# Nanobody mutations against a FeoA-like protein

The target is the ferrous iron transporter FeoA-like domain-containing protein from *Amedibacterium intestinale*.

Target sequence: MKNLYEIPFYQCVYVKEIHHHTAMKRRLMDLGFTIGSEIMPLMESISGNMRAFKVKGCVIALRKQDAMCIMVEEKRDGSV

Starting nanobody, numbered sequentially: QVQLVESGGGLVQAGGSLRLSCAASGFTYDIDAMHWYRQAPGKEREWVAAINLIDGTTHYADSVKGRFTISRDNAKNTVYLQMNSLKPEDTAVYYCNVLVWGPDWGAKQYWGQGTQVTVSA

Co-folded model of the target and the binder:
């Protein structure tokens, strides 16, 4: 199981687990990082400290350490 | 005043080609990436192609890889989508999408109005 920071740009993945404190986990879920949500990494910031992700039609920027806490799978869970 | 203007859509027979253009203007920050999306009737909008305007790298959805090419005009904030070997399933409204990093707000996306592409059998 890979974390979101490991995923190549423009490769779609699906949220499986969020390994974060309760408050940050809630914030990530409010932004659209819920179990089974499709995410597509888009690009890094120039500094390399942030990455932009497409999730639920929105673009959300996360720090590296926050993206590393989101566990993903390459195929939609429960789909064939 | 931010503007994205798509053009080049139309009706073409299967196996044919079209070239779409997207001209971006009015941005106060450098554009970091430009994308093409498409939406067929009754379906969700899907990503098609991307070009990173910082390093020039390109990416394509599997359904169009080898048939579509995204490119840019180095002198302008304009990107193109060359669509070859068109199939009826490529019929959709094609949207230009721009990604911009900002100093305090992270990343934002902007959408054009769309251009219709219709591929007849």
């Amino acid at each position: 199981m890979k974390n979101l920071y490991e995923i190549p740009f423009y490769q779609c993945v699906y949220v499986k687990e969020i390994h974060h404190h309760t408050a940050m986990k809630r914030r990530l879920m409010d932004l659209g990082f819920t179990i089974g949500s499709e995410i597509m990494p888009l690009m890094e910031s120039i500094s390399g400290n942030m990455r932009a992700f497409k999730v639920k039609g929105c673009v959300i920027a996360l720090r590296k350490q926050d993206a590393m806490c989101i566990m993903v799978e390459e195929k939609r869970d429960g789909s064939v | 005043q931010v503007q994205l203007v798509e053009s080049g859509g139309g009706l073409v027979q299967a196996g044919g080609s079209l070239r779409l253009s997207c001209a971006a203007s009015g941005f106060t920050y450098d554009i970091d990436a430009m994308h093409w999306y498409r939406q067929a009737p009754g379906k969700e909008r899907e990503w098609v192609a991307a070009i990173n305007l910082i390093d020039g790298t390109t990416h394509y959805a599997d359904s169009v890889k080898g048939r579509f090419t995204i490119s840019r005009d180095n002198a302008k904030n304009t990107v193109y989508l060359q669509m070859n070997s068109l199939k009826p399933e490529d019929t959709a409204v094609y949207y230009c999408n721009v990604l911009v990093w900002g100093p305090d707000w992270g990343a934002k996306q902007y959408w054009g109005q769309g251009t219709q592409v219709t591929v007849s059998a």

Every structure and binding effect here is a computational prediction, and none is measured.

## Candidate 1

Q: Is mutating the binder's aspartate 32 to glycine and leucine 99 to proline likely to harm binding?

A: Yes, likely very harmful. Asp32 in CDR1 lies against the target's Met43, while Leu99 in CDR3 covers its Leu42, Met43 and Val59. The variant has no reliable pose. Lost packing or a distorted loop could be responsible, but the mutations cannot be judged separately.

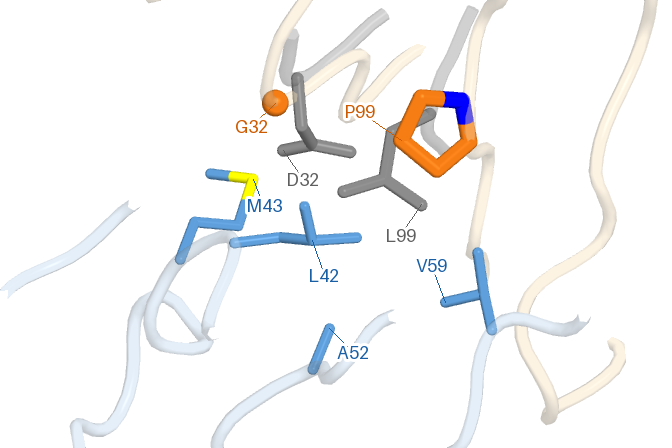
Leucine 99 to proline and aspartate 32 to glycine, overlaid on the earlier pose near target Leu42, Met43 and Val59, with old side chains gray, new ones orange and target residues blue. Here and below, any dashes link polar atoms that lie close in one sampled model; the text goes by what most predictions agree on, which may be fewer bonds.

## Candidate 2

Q: Would you keep or drop the binder's glutamine 109 to asparagine mutation?

A: Drop it; predicted binding suffers badly. Gln109 in CDR3 hydrogen-bonds to the target's Lys54 and Gly57 backbone and touches Val59. Asparagine yields no dependable complex, perhaps because a shorter, uncharged amide cannot sustain those bonds.

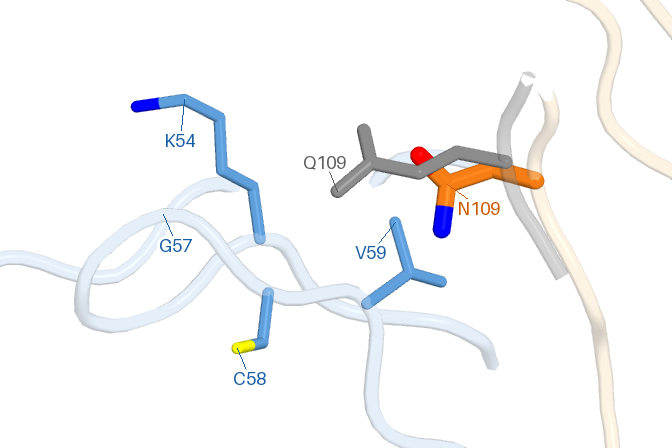
Glutamine 109 to asparagine, near target Lys54, Gly57 and Val59.

## Candidate 3

Q: How would you characterise the binding outcome of alanine 107 to glycine in the binder's CDR3?

A: Severely impaired, by prediction. Alanine grazes the target's Ala52, Val59 and Ala61; glycine grazes only Val59. Binder Trp105 gains contact with target Met50 and Ala61, but binder Trp101 loses target Met43, and Gln109 its bond to target Lys54. Removing the methyl may loosen the loop.

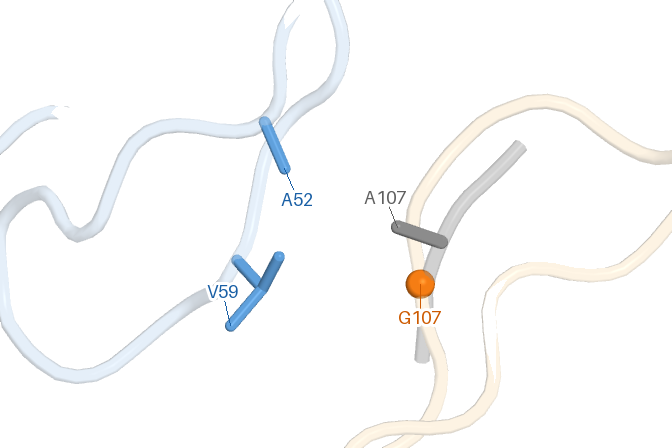
Alanine 107 to glycine, near target Ala52 and Val59.

## Candidate 4

Q: Is complex formation favoured or disfavoured by the binder's aspartate 32 to glutamate and alanine 50 to glycine?

A: Strongly disfavoured in the model. Originally Asp32 meets the target's Met43, and Ala50 in CDR2 its Tyr10. Lengthening one and trimming the other leaves the pose uncertain, and either could be the cause.

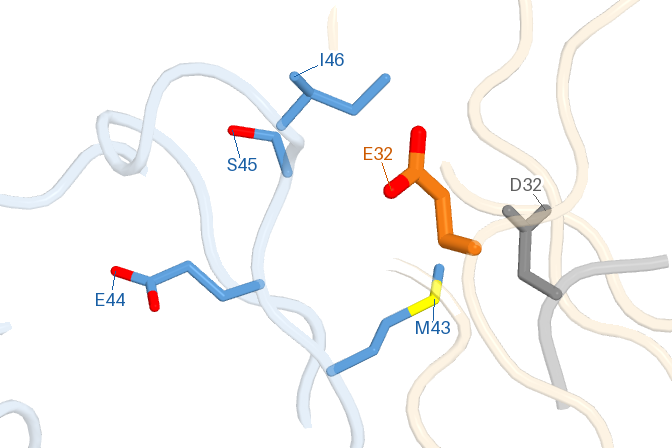
Aspartate 32 to glutamate, near target Met43, Glu44, Ser45 and Ile46.

## Candidate 5

Q: Are the binder's alanine 33 to valine and asparagine 52 to phenylalanine likely to harm binding?

A: Yes, likely very harmful. Ala33 in CDR1 and Asn52 in CDR2 both brush the target's Met43, and Ala33 also brushes its Tyr10. Enlarging both may crowd this patch, though no trustworthy pose emerges to show it.

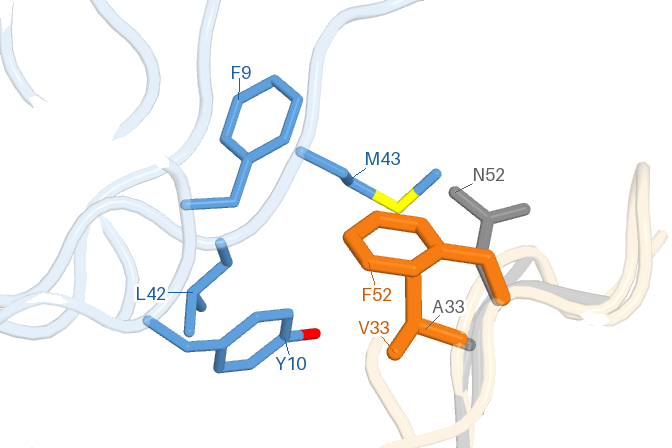
Asparagine 52 to phenylalanine and alanine 33 to valine, overlaid on the earlier pose near target Tyr10 and Met43.

## Candidate 6

Q: Would you keep the binder with histidine 59 to asparagine and glutamine 109 to tyrosine?

A: Drop it; expected binding falls sharply. His59 in CDR2 rests against the target's Tyr10, and Gln109 bonds to its Lys54 and Gly57. The model cannot place the variant confidently. Losing a ring at one site or adding one at the other could explain this.

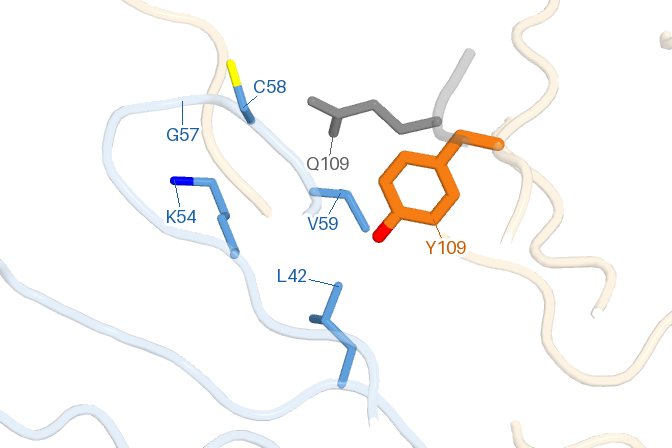
Glutamine 109 to tyrosine, near target Lys54, Gly57 and Val59.

## Candidate 7

Q: What is the binding outcome of the binder's histidine 35 to tyrosine and alanine 50 to isoleucine?

A: Greatly impaired predicted binding. Both original residues touch the target's Tyr10, and His35 in CDR1 also hydrogen-bonds to it. No convincing pose remains, possibly because the larger pair leaves that ring too little room.

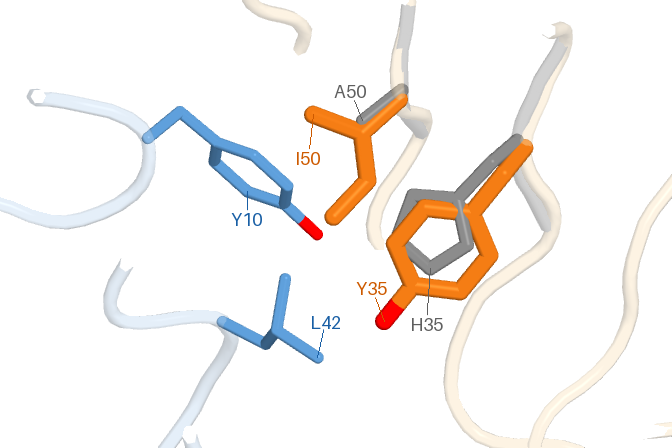
Histidine 35 to tyrosine and alanine 50 to isoleucine, overlaid on the earlier pose near target Tyr10 and Leu42.

## Candidate 8

Q: Does the binder's alanine 107 to phenylalanine favour or disfavour complex formation?

A: It is predicted to disfavour it. The ring presses against the target's Ala52, Val59 and Ala61, which alanine only skims. Binder His35 gains contact with target Leu42, and Trp47 with target Lys54. However, binder Tyr37 and Gln109 lose their hydrogen bonds to Lys54, and Gln109 switches from the Gly57 backbone to that of Val59. The bulk seems to displace polar contacts.

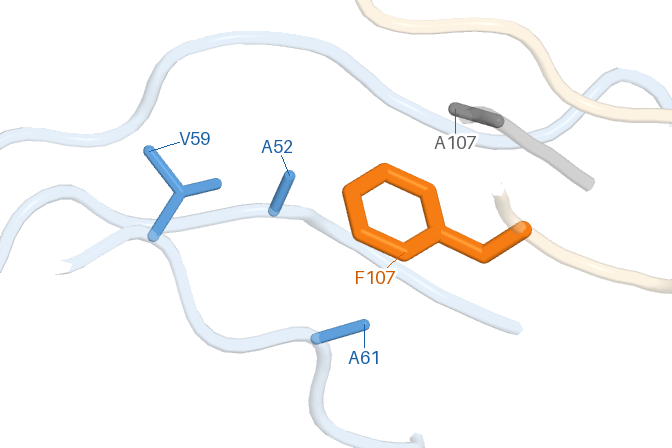
Alanine 107 to phenylalanine, with the old binder overlaid on the new pose, near target Ala52, Val59 and Ala61.

## Candidate 9

Q: Is the binder's glutamine 109 to aspartate likely to harm binding?

A: No, likely beneficial, and this becomes the working design. Aspartate forms a salt bridge with the target's Lys54 and still touches Val59. The hydrogen bond to the Gly57 backbone goes, as does binder Tyr37's bond to Lys54. Similarly sized asparagine fares badly, so the negative charge probably makes the difference.

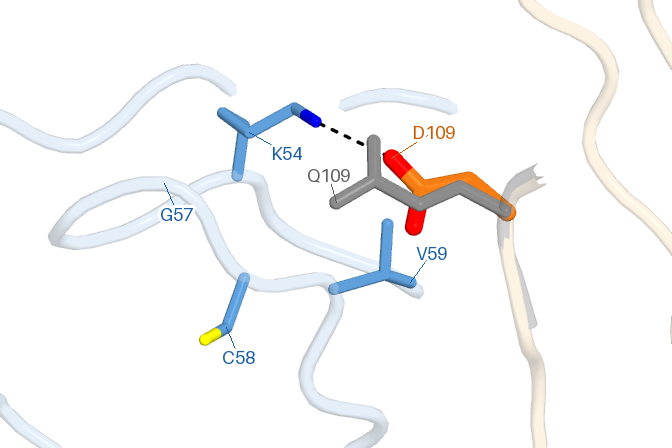
Glutamine 109 to aspartate, near target Lys54, Gly57 and Val59.

## Candidate 10

Q: Would you keep or drop the binder's aspartate 109 to glycine mutation?

A: Drop it; modelled binding suffers. Glycine forfeits the salt bridge to the target's Lys54 and scarcely reaches Val59, which supports a role for the carboxylate.

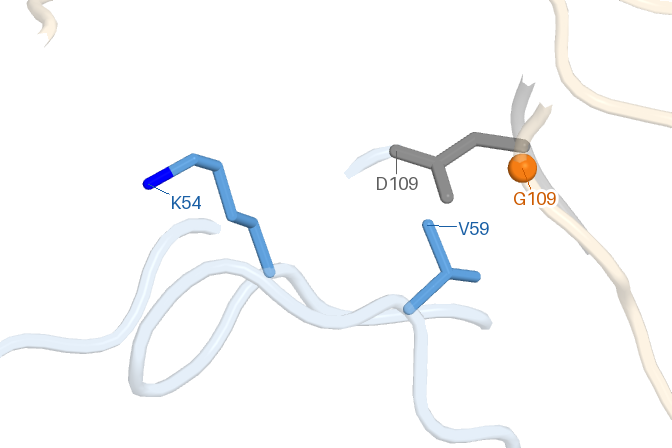
Aspartate 109 to glycine, near target Lys54 and Val59.

## Candidate 11

Q: How would you characterise binding after the binder's tryptophan 101 to valine and aspartate 109 to leucine?

A: Predicted binding is much impaired. Trp101 in CDR3 spans the target's Met43, Glu44, Ser45, Met50, Arg51, Ala52 and Ala61, whereas valine merely grazes Met43. Leucine touches target Lys54 and Val59 but cannot form a salt bridge. Binder Trp105 picks up target Ser45, Met50 and Ala61, apparently too little compensation. Either loss may contribute.

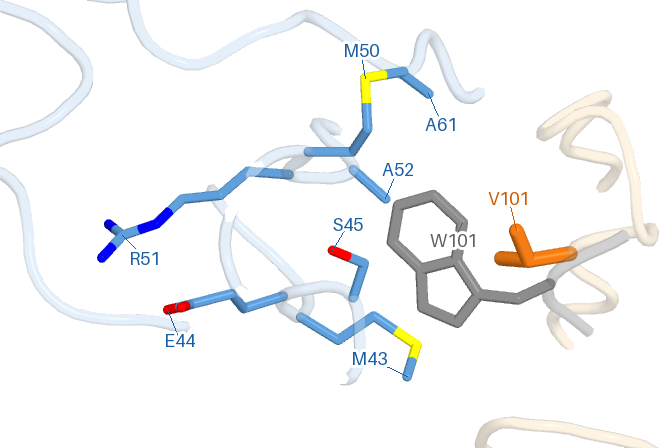
Tryptophan 101 to valine, near target Met43, Ser45, Met50, Ala52 and Ala61.

## Candidate 12

Q: Is complex formation favoured or disfavoured by the binder's isoleucine 54 to leucine and alanine 107 to glycine?

A: Heavily disfavoured, by computation. Ile54 in CDR2 lightly touches the target's Met43 and Ile46, and Ala107 its Ala52, Val59 and Ala61. Neither replacement holds a stable contact, and binder Trp101 loses target Met50. Glycine's showing in candidate 3 makes it the likelier cause, though leucine is untested alone.

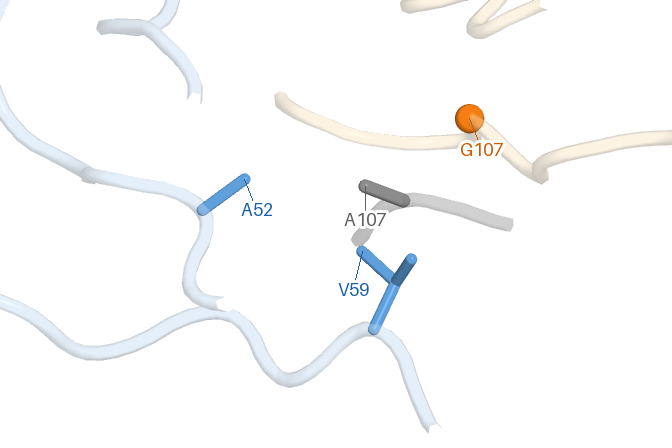
Alanine 107 to glycine, near target Ala52 and Val59.

## Candidate 13

Q: Is the binder's alanine 50 to valine likely to harm binding?

A: Yes, likely very harmful. Alanine sits against the target's Tyr10, and valine alone is enough to make the pose unreliable. Together with the glycine and isoleucine variants, each carrying another mutation, this suggests a space suited to a methyl group.

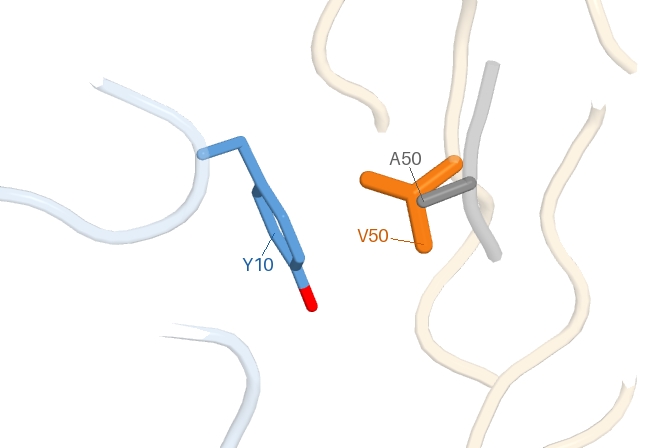
Alanine 50 to valine, near target Tyr10.

## Candidate 14

Q: Would you keep or drop the binder's leucine 99 to phenylalanine mutation?

A: Drop it; computed binding declines. In the working design, leucine contacts the target's Leu42 and Met43. Phenylalanine retains Met43 and reaches Ala52 and Val59, but loses Leu42. A flat ring may fit this hydrophobic surface less well than a branched chain.

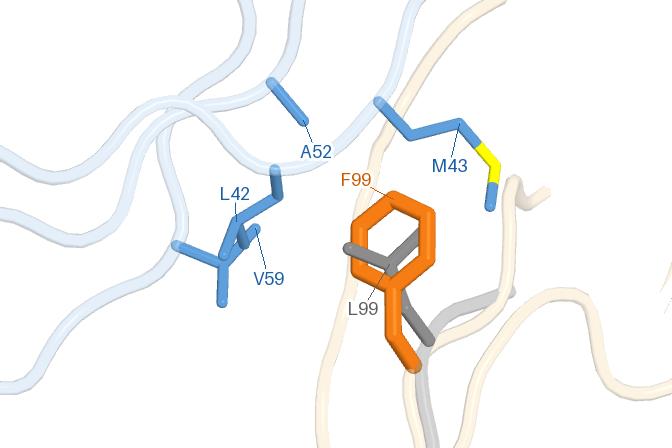
Leucine 99 to phenylalanine, near target Leu42, Met43, Ala52 and Val59.

## Candidate 15

Q: What is the binding outcome of the binder's isoleucine 54 to arginine and alanine 107 to valine?

A: Improved predicted binding, so both mutations enter the working design. Where isoleucine only skims the target, arginine hydrogen-bonds to its Glu44 backbone and lies along Ile46. Valine firms up alanine's faint contacts with target Ala52, Val59 and Ala61, plausibly filling space without phenylalanine's disruption. Neither mutation can be credited alone.

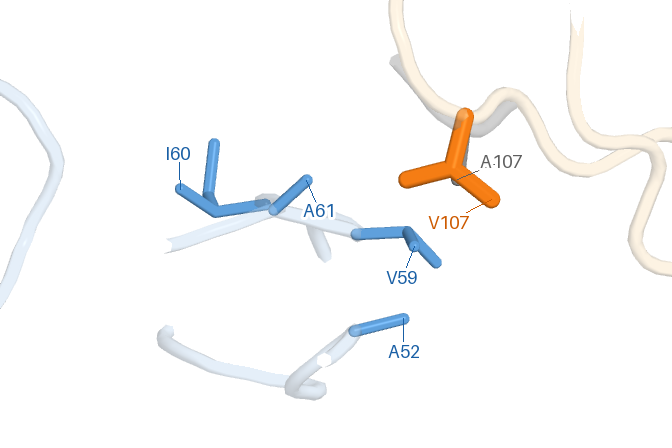
Alanine 107 to valine, near target Ala52, Val59, Ile60 and Ala61.

## Candidate 16

Q: Does the binder's aspartate 55 to serine favour or disfavour complex formation?

A: Neither; predicted formation is essentially unaffected, and the working design keeps aspartate. Neither residue at this CDR2 position makes lasting contact with the target, which probably explains the indifference.

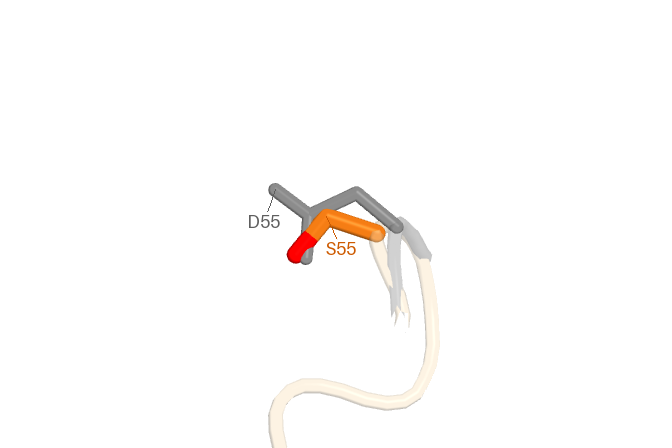
Aspartate 55 to serine, with no target residue close enough to draw.

## Candidate 17

Q: Are the binder's asparagine 52 to tyrosine and aspartate 55 to serine likely to harm binding?

A: No, likely neutral, and the working design stands. Asparagine only brushes the target's Met43, while tyrosine nestles against Tyr10 and Met43 and hydrogen-bonds to the Leu42 backbone. Ser55 again stays clear. The contacts do not explain the lack of gain, but a ring at position 52 seems tolerable here.

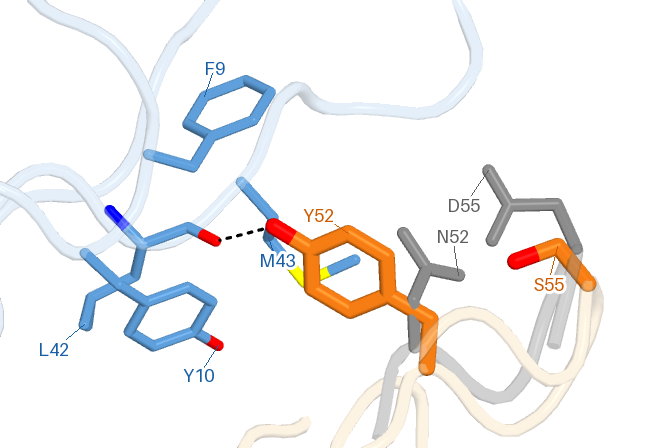
Asparagine 52 to tyrosine and aspartate 55 to serine, with target Phe9, Tyr10, Leu42 and Met43.

## The final design

Candidate 15 is the best overall, with a confidently modelled interface and better predicted binding than the start. It carries isoleucine 54 to arginine, alanine 107 to valine and glutamine 109 to aspartate.

Final sequence: QVQLVESGGGLVQAGGSLRLSCAASGFTYDIDAMHWYRQAPGKEREWVAAINLRDGTTHYADSVKGRFTISRDNAKNTVYLQMNSLKPEDTAVYYCNVLVWGPDWGVKDYWGQGTQVTVSA

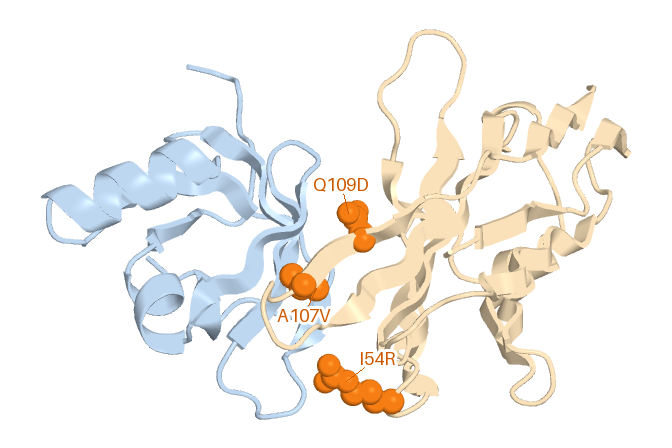
The final complex, with the target pale blue, the binder pale orange and side chains that differ from the start as orange spheres.

## What this target wants

The predictions favour hydrophobic CDR3 side chains across the target's strands. Binder Leu99 covers target Leu42, Met43 and Val59, the broad Trp101 spreads from target Met43 to Ala61, and the compact Val107 meets target Ala52, Val59 and Ala61.

They also favour a negative charge at binder position 109, facing the target's Lys54. Binder Arg54 adds a hydrogen bond to the target's Glu44 backbone, though its benefit is seen only together with Val107.

The target's Tyr10 appears to want a close-fitting pocket, formed by the binder's hydrogen-bonding His35, small Ala50, and the rings of His59 and framework Trp47. Binder Asp32 and Ala33 border target Met43, while positions 52 and 55 show some tolerance.

In the binder, the predictions argue against enlarging Ala50, placing phenylalanine at 99 or 107, using glycine at 107, or removing the charge at 109. Extra contacts alone do not ensure better predicted binding, especially when they displace existing ones.